Q: The target is a DUF6894 domain-containing protein from Bradyrhizobium: MPFYHFDLTNSETLAGERYVELPGDVEAMDSADVIARQLIMDHPELRHQDYAVLVTNEEGDEICRVPLDLLH

The starting binder is a nanobody: EVQLLESGGGEVQPGGSLRLSCAASGFTVSRVLMSWYRQAPGKQREWVSTILSDGRTFYAESVKGRFTISRDNAKNTLYLQMSSLRAEDTAVYYCAALLFPLSSSSGVRLQAQTYWGQGTLVTVKP

Co-folded model of the target and the binder:
């Protein structure tokens, strides 16, 4: 199964400490949405700061970018 | 194994200062979201401050200008410098780390995990 990297970013891609194995891009995108909703609920201080959850694959390709501000 | 160990709590006079420390292991503090929370007796846990991997800092309105969050990457340690302490700052203070994402052993949907320390008591005398 492919590996994905999840990061919280507002201007640059940052390497996280963990890579996770998921069945594919659909599952990675679904996980990013769940994580973004969790983040804005638990950390409202991040609102209006242009943060997003960024998902990349092992090749460095951007799979998705879920902005926190669109999930209020 | 992720561990967070707070220290530095104690009794202080009003107007005094304390520095809380949170020694971390199992992850790198500069690469994750780190926060301080506090809980006074009979109250809900309250957010105090956050530092992000990019170095940006955020503070609850009640502590702005009095508290400073920081980290020492060489020691893998998070700090909260508290000054101008008031009676309402009396609480157990908790260090928290948000790690991205958790391995899901049973599912295909992941969520981030917040890890908590044991807490350190700060008492500001009346």
């Amino acid at each position: 199964m492919p590996f994905y990297h999840f990061d919280l970013t507002n201007s640059e891609t940052l390497a996280g400490e963990r890579y996770v194995e998921l069945p594919g891009d659909v599952e990675a995108m679904d996980s990013a949405d769940v994580i973004a909703r969790q983040l804005i609920m638990d950390h409202p201080e991040l609102r209006h700061q242009d943060y997003a959850v960024l998902v990349t694959n092992e090749e460095g390709d951007e799979i998705c970018r879920v902005p926190l501000d669109l999930l209020h | 194994e992720v561990q967070l160990l707070e220290s530095g709590g104690g009794e202080v006079q009003p107007g005094g200062s304390l520095r809380l420390s949170c020694a971390a292991s199992g992850f790198t503090v500069s690469r994750v979201l780190m926060s301080w929370y506090r809980q006074a007796p009979g109250k809900q846990r309250e957010w105090v401050s956050t530092i992000l991997s990019d170095g940006r800092t955020f503070y609850a309105e009640s502590v702005k200008g009095r508290f400073t969050i920081s980290r020492d990457n060489a020691k893998n340690t998070l700090y909260l410098q508290m000054s101008s302490l008031r009676a309402e700052d009396t609480a157990v203070y908790y260090c928290a780390a948000l790690l991205f994402p958790l391995s899901s052993s049973s599912g295909v949907r992941l969520q981030a995990q917040t890890y908590w320390g044991q807490g350190t008591l700060v008492t500001v005398k009346p």

How does it sit?

A: Every structure and outcome here reflects a computed view of the interface, not a laboratory measurement. Numbering is sequential along each chain, with no antibody scheme.

The binder's CDR3 lays L98, F100 and L110 across a hydrophobic patch that includes target F6, V20, L22, I35 and L39. In CDR2, L52 and F58 gather around target L46. Binder W47 and T50 hydrogen-bond to target E45, and binder L33 rests against target H43.

Q: What does D54→Y/L102→Q/R109→T do to the binder?

A: D54 hydrogen-bonds to target Y51, L102 grazes target R18 and V20, and R109 lies against target D30 and V34. The variant comes out ahead in the prediction and becomes the baseline. Y54 meets target T13, binder R56 picks up the bond to Y51, and T109 adds target S31, while Q102 stays peripheral. No single mutation can take the credit.

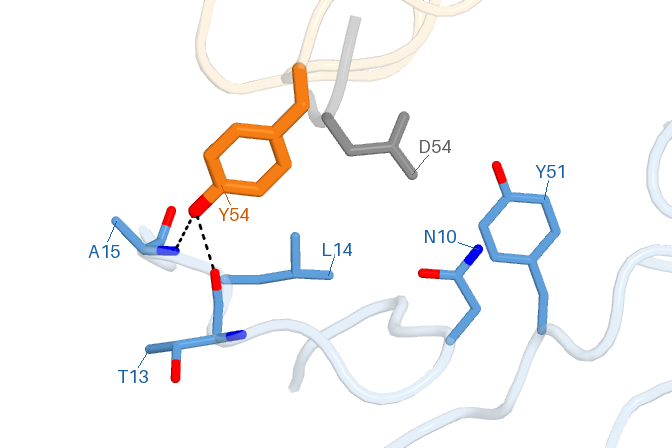
D54→Y near target T13 and Y51, with the old side chain gray, the new one orange and target residues blue. These views use one predicted model apiece and draw its polar contacts as dashes; the description keeps to bonds found in a majority of the models.

Q: And L98→I/F100→W, in CDR3?

A: Both residues touch target L39, and F100 also reaches target F6, D7, L8 and I35. Predicted affinity is lower. I98 keeps its contact, but W100 retains only F6 and I35, so the larger ring may fit this patch less well.

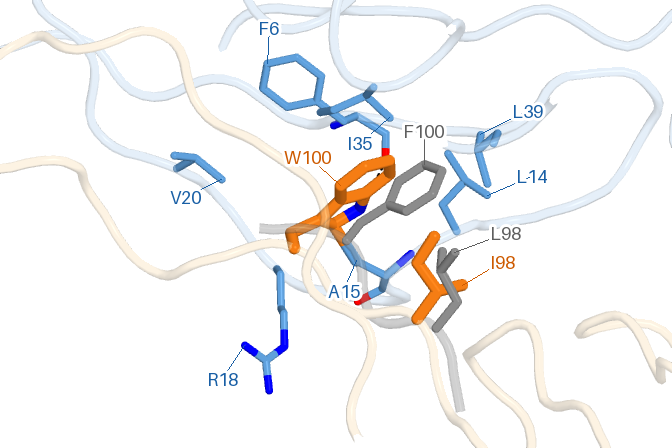
L98→I/F100→W with target F6, I35 and L39.

Q: How about L33→I/R56→K/F58→Y?

A: L33 contacts target H43, R56 hydrogen-bonds to target Q49 and Y51, and F58 covers target E45, L46 and Q49. The variant underperforms badly in silico and has no reliable placement. Even conservative swaps alter branching, reach and polarity, though the culprit is unclear.

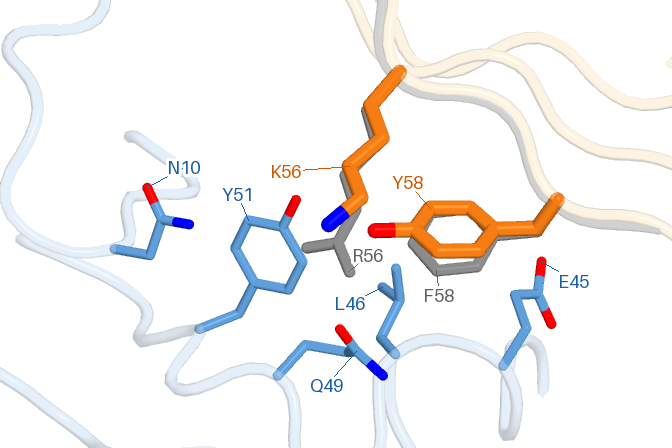
R56→K and F58→Y overlaid on the earlier pose, beside target E45, L46, Q49 and Y51.

Q: What about R56→N alone?

A: Replacing the arginine that bonds to target Q49 and Y51 leaves predicted affinity about the same, and the baseline stands. N56 keeps only the bond to Y51, which suggests that the positive charge and the Q49 bond are dispensable.

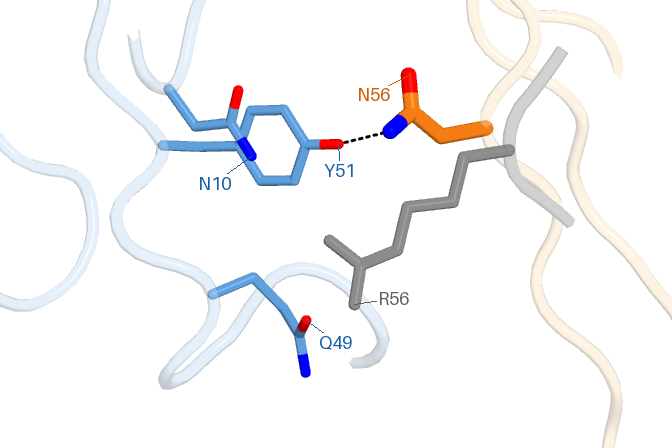
R56→N with target N10, Q49 and Y51.

Q: What happens with S35→Q, in CDR1?

A: The serine only brushes target H43. Glutamine is predicted to destabilize the complex greatly, and no dependable pose emerges. A longer side chain may be awkward in this setting, but there are no contacts to confirm that.

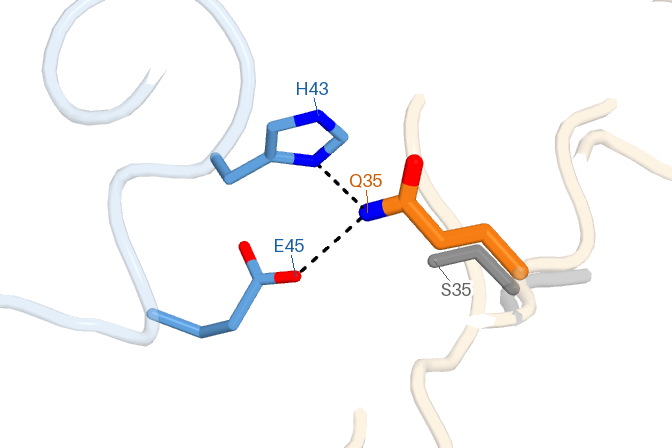
S35→Q beside target H43 and E45.

Q: And P101→V, in CDR3?

A: The proline sits against target V20 and I35. Valine is expected to enhance affinity substantially and joins the baseline. It makes no steady target contact itself, but the pose shifts: binder V108 gains target P23 and E27, and binder T109 trades target D30 and S31 for E27. Removing proline's backbone constraint may let the loop settle better.

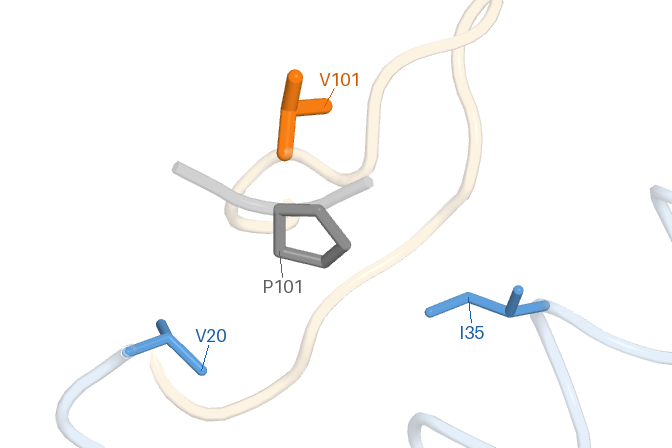
P101→V with target V20 and I35.

Q: How does S53→N/F58→R/L110→D fare?

A: S53 skims target D7, and F58 covers target E45, L46 and Q49. L110 nestles among target F6, V20, L22 and I35, with a backbone hydrogen bond to target S31. Predicted affinity is far lower, with no convincing pose. Putting charges at two hydrophobic contacts is a likely cause, since burying a charge strips away its water.

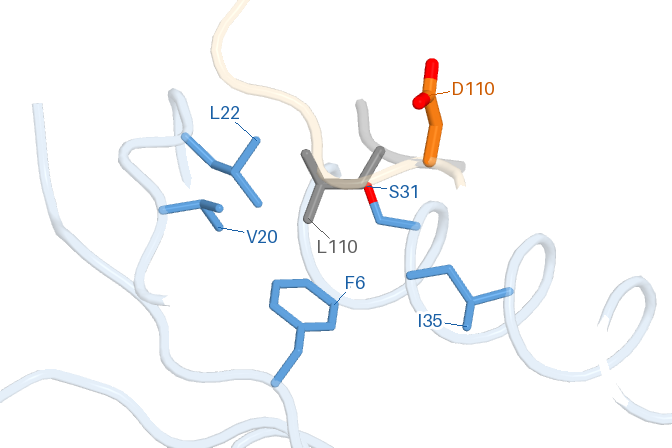
L110→D among target F6, V20, L22, S31 and I35.

Q: What of L33→N/L52→F/L98→Y?

A: L33 meets target H43, L52 meets target L46 and Y51, and L98 meets target L39. This variant comes out far behind in the prediction, its position unresolved. Added polarity at 33 or bulky rings at the other sites could disturb the packing.

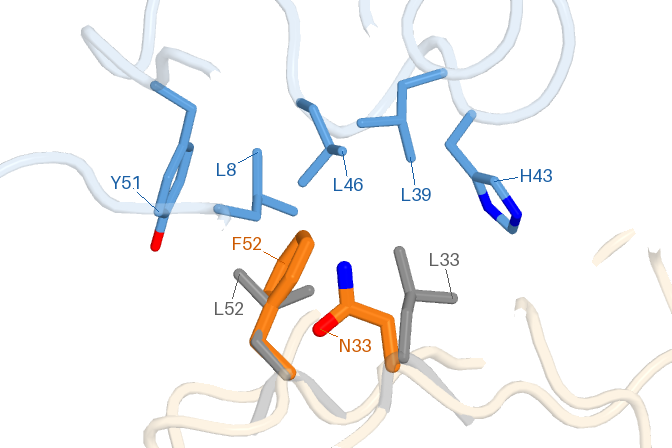
L33→N and L52→F overlaid on the earlier pose, near target H43, L46 and Y51.

Q: And the CDR1 charge reversal R31→D?

A: In the baseline, R31 has a backbone hydrogen bond with target R18. The mutation is expected to reduce affinity. D31 holds no steady contact, perhaps because nearby target E17 repels it.

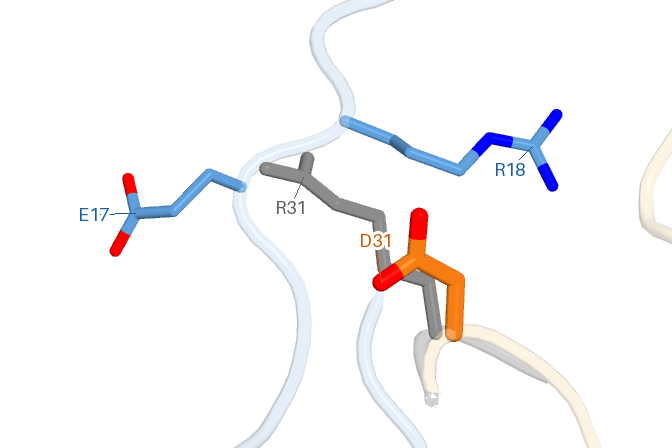
R31→D near target E17 and R18.

Q: What does Y54→D/R56→N do in CDR2?

A: Y54 now hydrogen-bonds to target D7 and touches target L14, while R56 bonds to target Q49 and Y51. The pair is predicted to stabilize the complex and becomes the baseline. Both new residues hydrogen-bond to Y51, and D54 also rests against it. Since R56→N was neutral earlier, the restored aspartate probably matters more, although the background has changed.

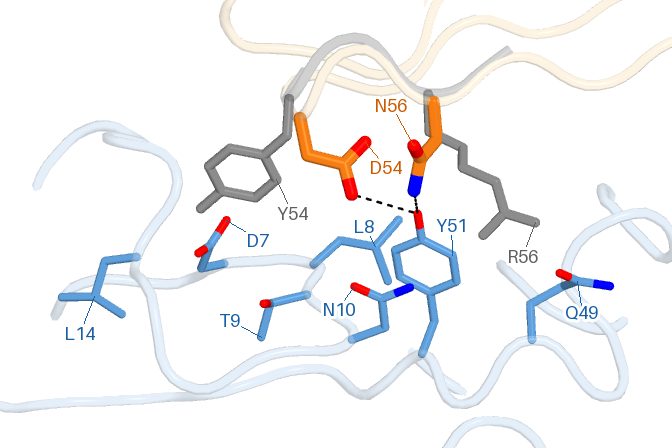
Y54→D/R56→N with target D7, L14, Q49 and Y51.

Q: How about L52→F/N56→E/F100→L?

A: L52 contacts target L8, L46 and Y51, N56 bonds to that tyrosine, and F100 lies on target F6 and I35. Predicted affinity is much lower, and the binder cannot be placed with confidence. Both variants carrying F52 lose their pose, which hints at crowding, but neither isolates it.

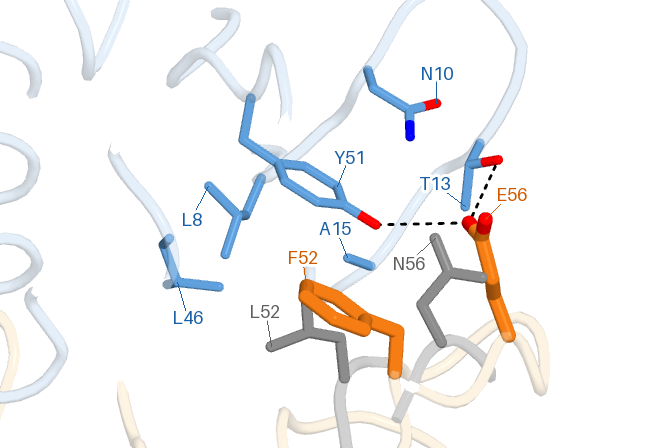
L52→F and N56→E near target L8, L46 and Y51.

Q: And S35→T/D54→P/F100→T?

A: S35 lightly touches target H43 and E45, D54 bonds to target Y51, and F100 covers target F6 and I35. The variant underperforms by a wide margin in silico. T35 meets H43, P54 meets target S11, and T100 hydrogen-bonds to the backbone of target L14 and A15. These additions apparently cannot replace the ring on F6 and the bond to Y51.

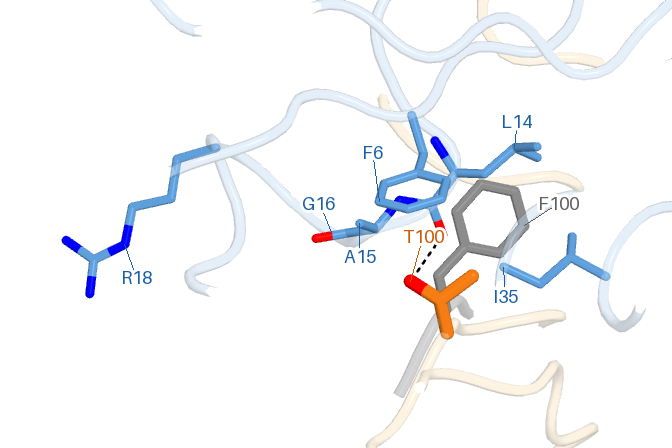
F100→T with target F6, L14, A15 and I35.

Q: What about V108→L/T109→R/Q111→E, further along CDR3?

A: V108 touches target P23 and E27, T109 shares E27, and Q111 skims target V34, I35 and Q38. The prediction comes out about level, so the baseline stays. L108 keeps P23, E111 remains marginal, and R109 forms a salt bridge with target D30. That bridge may add little because water competes for surface charges.

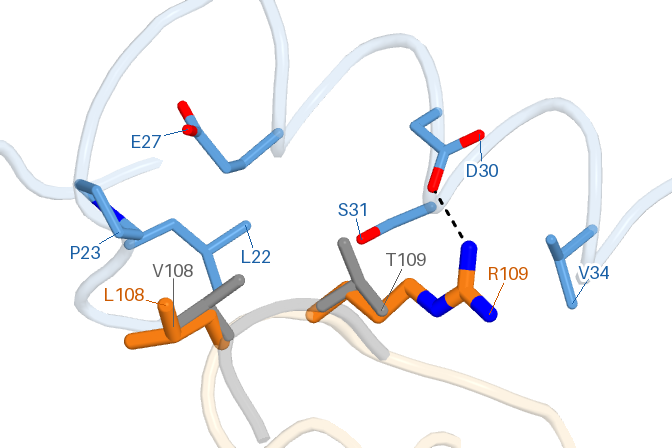
V108→L and T109→R near target P23, E27 and D30.

Q: How does S35→Q/D54→I compare?

A: S35 sits at the fringe of target H43 and E45, and D54 bonds to target Y51. The pair comes out behind in the prediction. Q35 hydrogen-bonds to H43 and E45, so glutamine can fit here. However, binder L33 loses H43 and I54 leaves Y51 for target T9 and A15, losses that may outweigh the new bonds.

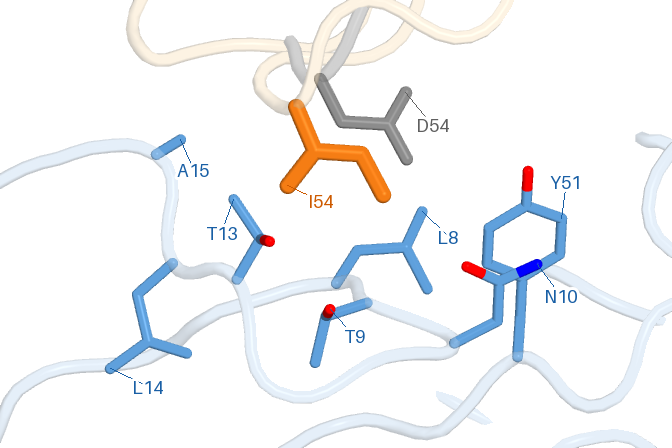
D54→I with target T9, A15 and Y51.

Q: And D54→K/L98→W?

A: D54 engages target Y51, and L98 rests on target L39. These mutations are predicted to destabilize the complex. W98 spreads over target I35, Q38, L39, D42 and H43 and hydrogen-bonds to D42, while K54 merely grazes target E12. The lost Y51 bond and thinner contacts at binder positions 108 to 110 may cost more than tryptophan adds.

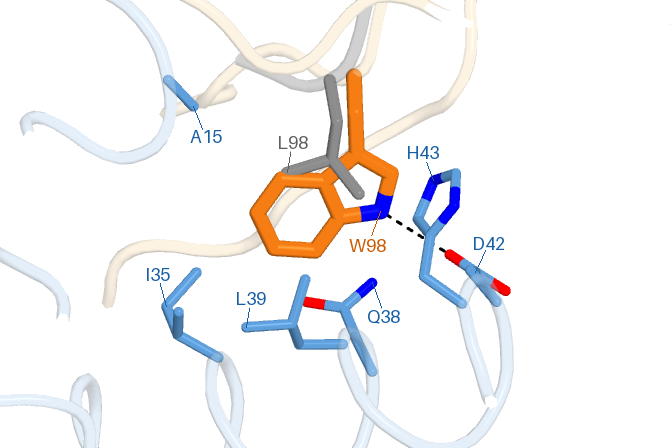
L98→W among target I35, Q38, L39, D42 and H43.

Q: What does Q111→L do?

A: The glutamine makes only glancing contact with target V34, I35 and Q38. Expected affinity is essentially unchanged, and the mutation is not kept. Leucine is just as loosely engaged, so its hydrophobic surface probably goes unused.

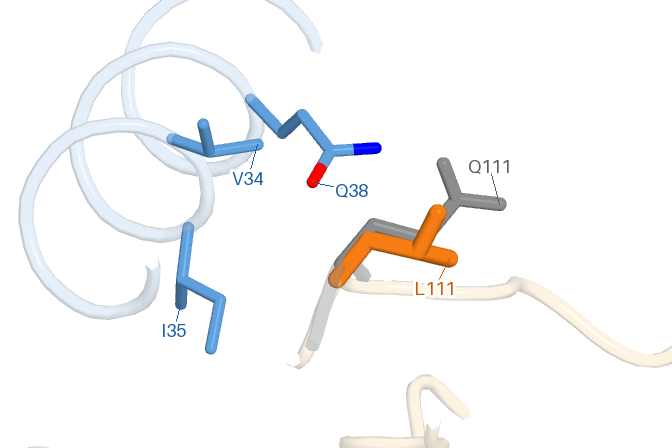
Q111→L beside target V34, I35 and Q38.

Q: And D54→S by itself?

A: The aspartate both touches and hydrogen-bonds to target Y51. Serine underperforms in silico. It only brushes target T13 and A15, and may be too short to hold the tyrosine. This is the cleanest evidence for aspartate here.

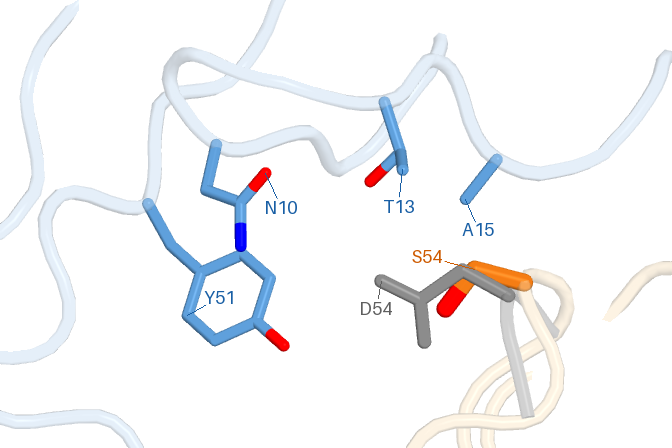
D54→S near target T13, A15 and Y51.

Q: What about S35→D?

A: S35 scarcely reaches target H43 and E45. With aspartate, predicted affinity is lower. D35 hydrogen-bonds to H43 but brings its negative charge close to E45, which loses its packing with binder T50. Repulsion plausibly outweighs the added bond.

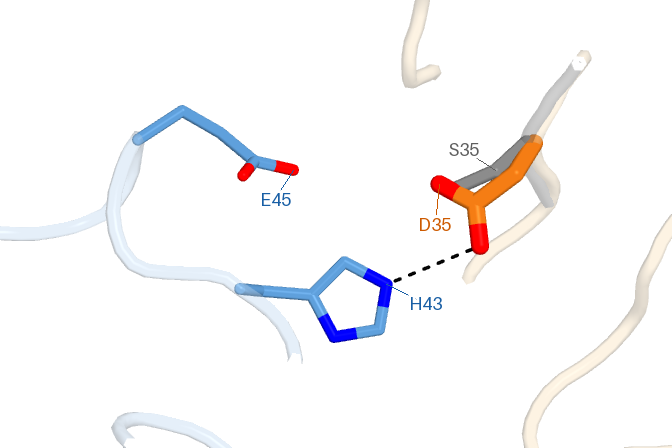
S35→D with target H43 and E45.

Q: How does A112→L fare?

A: A112 lies against target Q38 and makes a backbone hydrogen bond to it. Leucine is expected to reduce affinity. It keeps that bond and adds target I35 and L39, but binder L98 loses L39, suggesting that the two leucines compete for space.

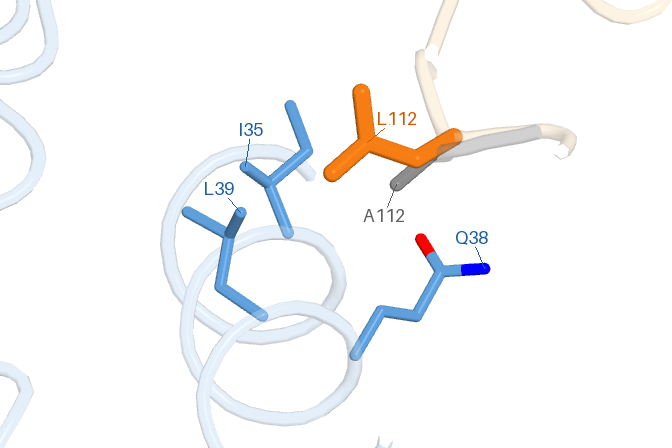
A112→L beside target I35, Q38 and L39.

Q: Which design ranks highest overall?

A: The baseline carrying R56→N/P101→V/L102→Q/R109→T relative to the start. It comes out far ahead of the starting design in the prediction, with a confidently modelled interface: EVQLLESGGGEVQPGGSLRLSCAASGFTVSRVLMSWYRQAPGKQREWVSTILSDGNTFYAESVKGRFTISRDNAKNTLYLQMSSLRAEDTAVYYCAALLFVQSSSSGVTLQAQTYWGQGTLVTVKP

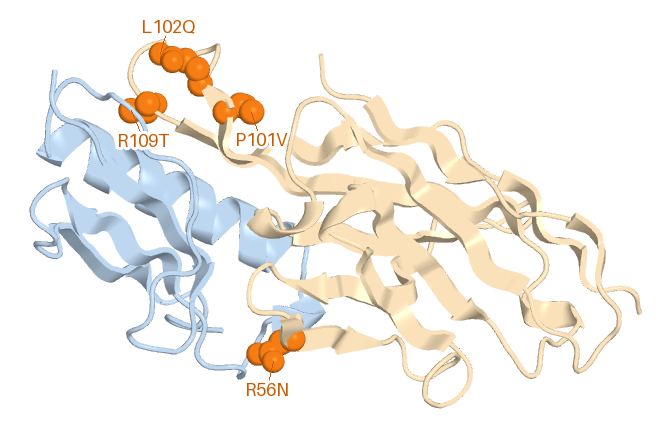
The whole complex, with the target pale blue, the binder pale orange and side chains that differ from the start as orange spheres.

Q: So what does this target want from a binder?

A: The predictions favor hydrophobic side chains of the right size. In CDR3, that means F100 on target F6 and I35, L110 among target F6, V20 and L22, and L98 on target L39, with valine preferred over proline at 101. Elsewhere, binder L52 and F58 surround target L46, and binder L33 meets target H43. Apart from 101, these positions change only in combinations, so their individual weights are uncertain.

The favored polar contacts run from binder D54 and N56 to target Y51, and from binder W47 and T50, which no variant alters, to target E45. Small residues do best at binder positions 35 and 112, whereas 111 is tolerant. The predictions disfavor charges on the hydrophobic patches, acids near target E17 or E45, and extra bulk that gains contacts at its neighbors' expense.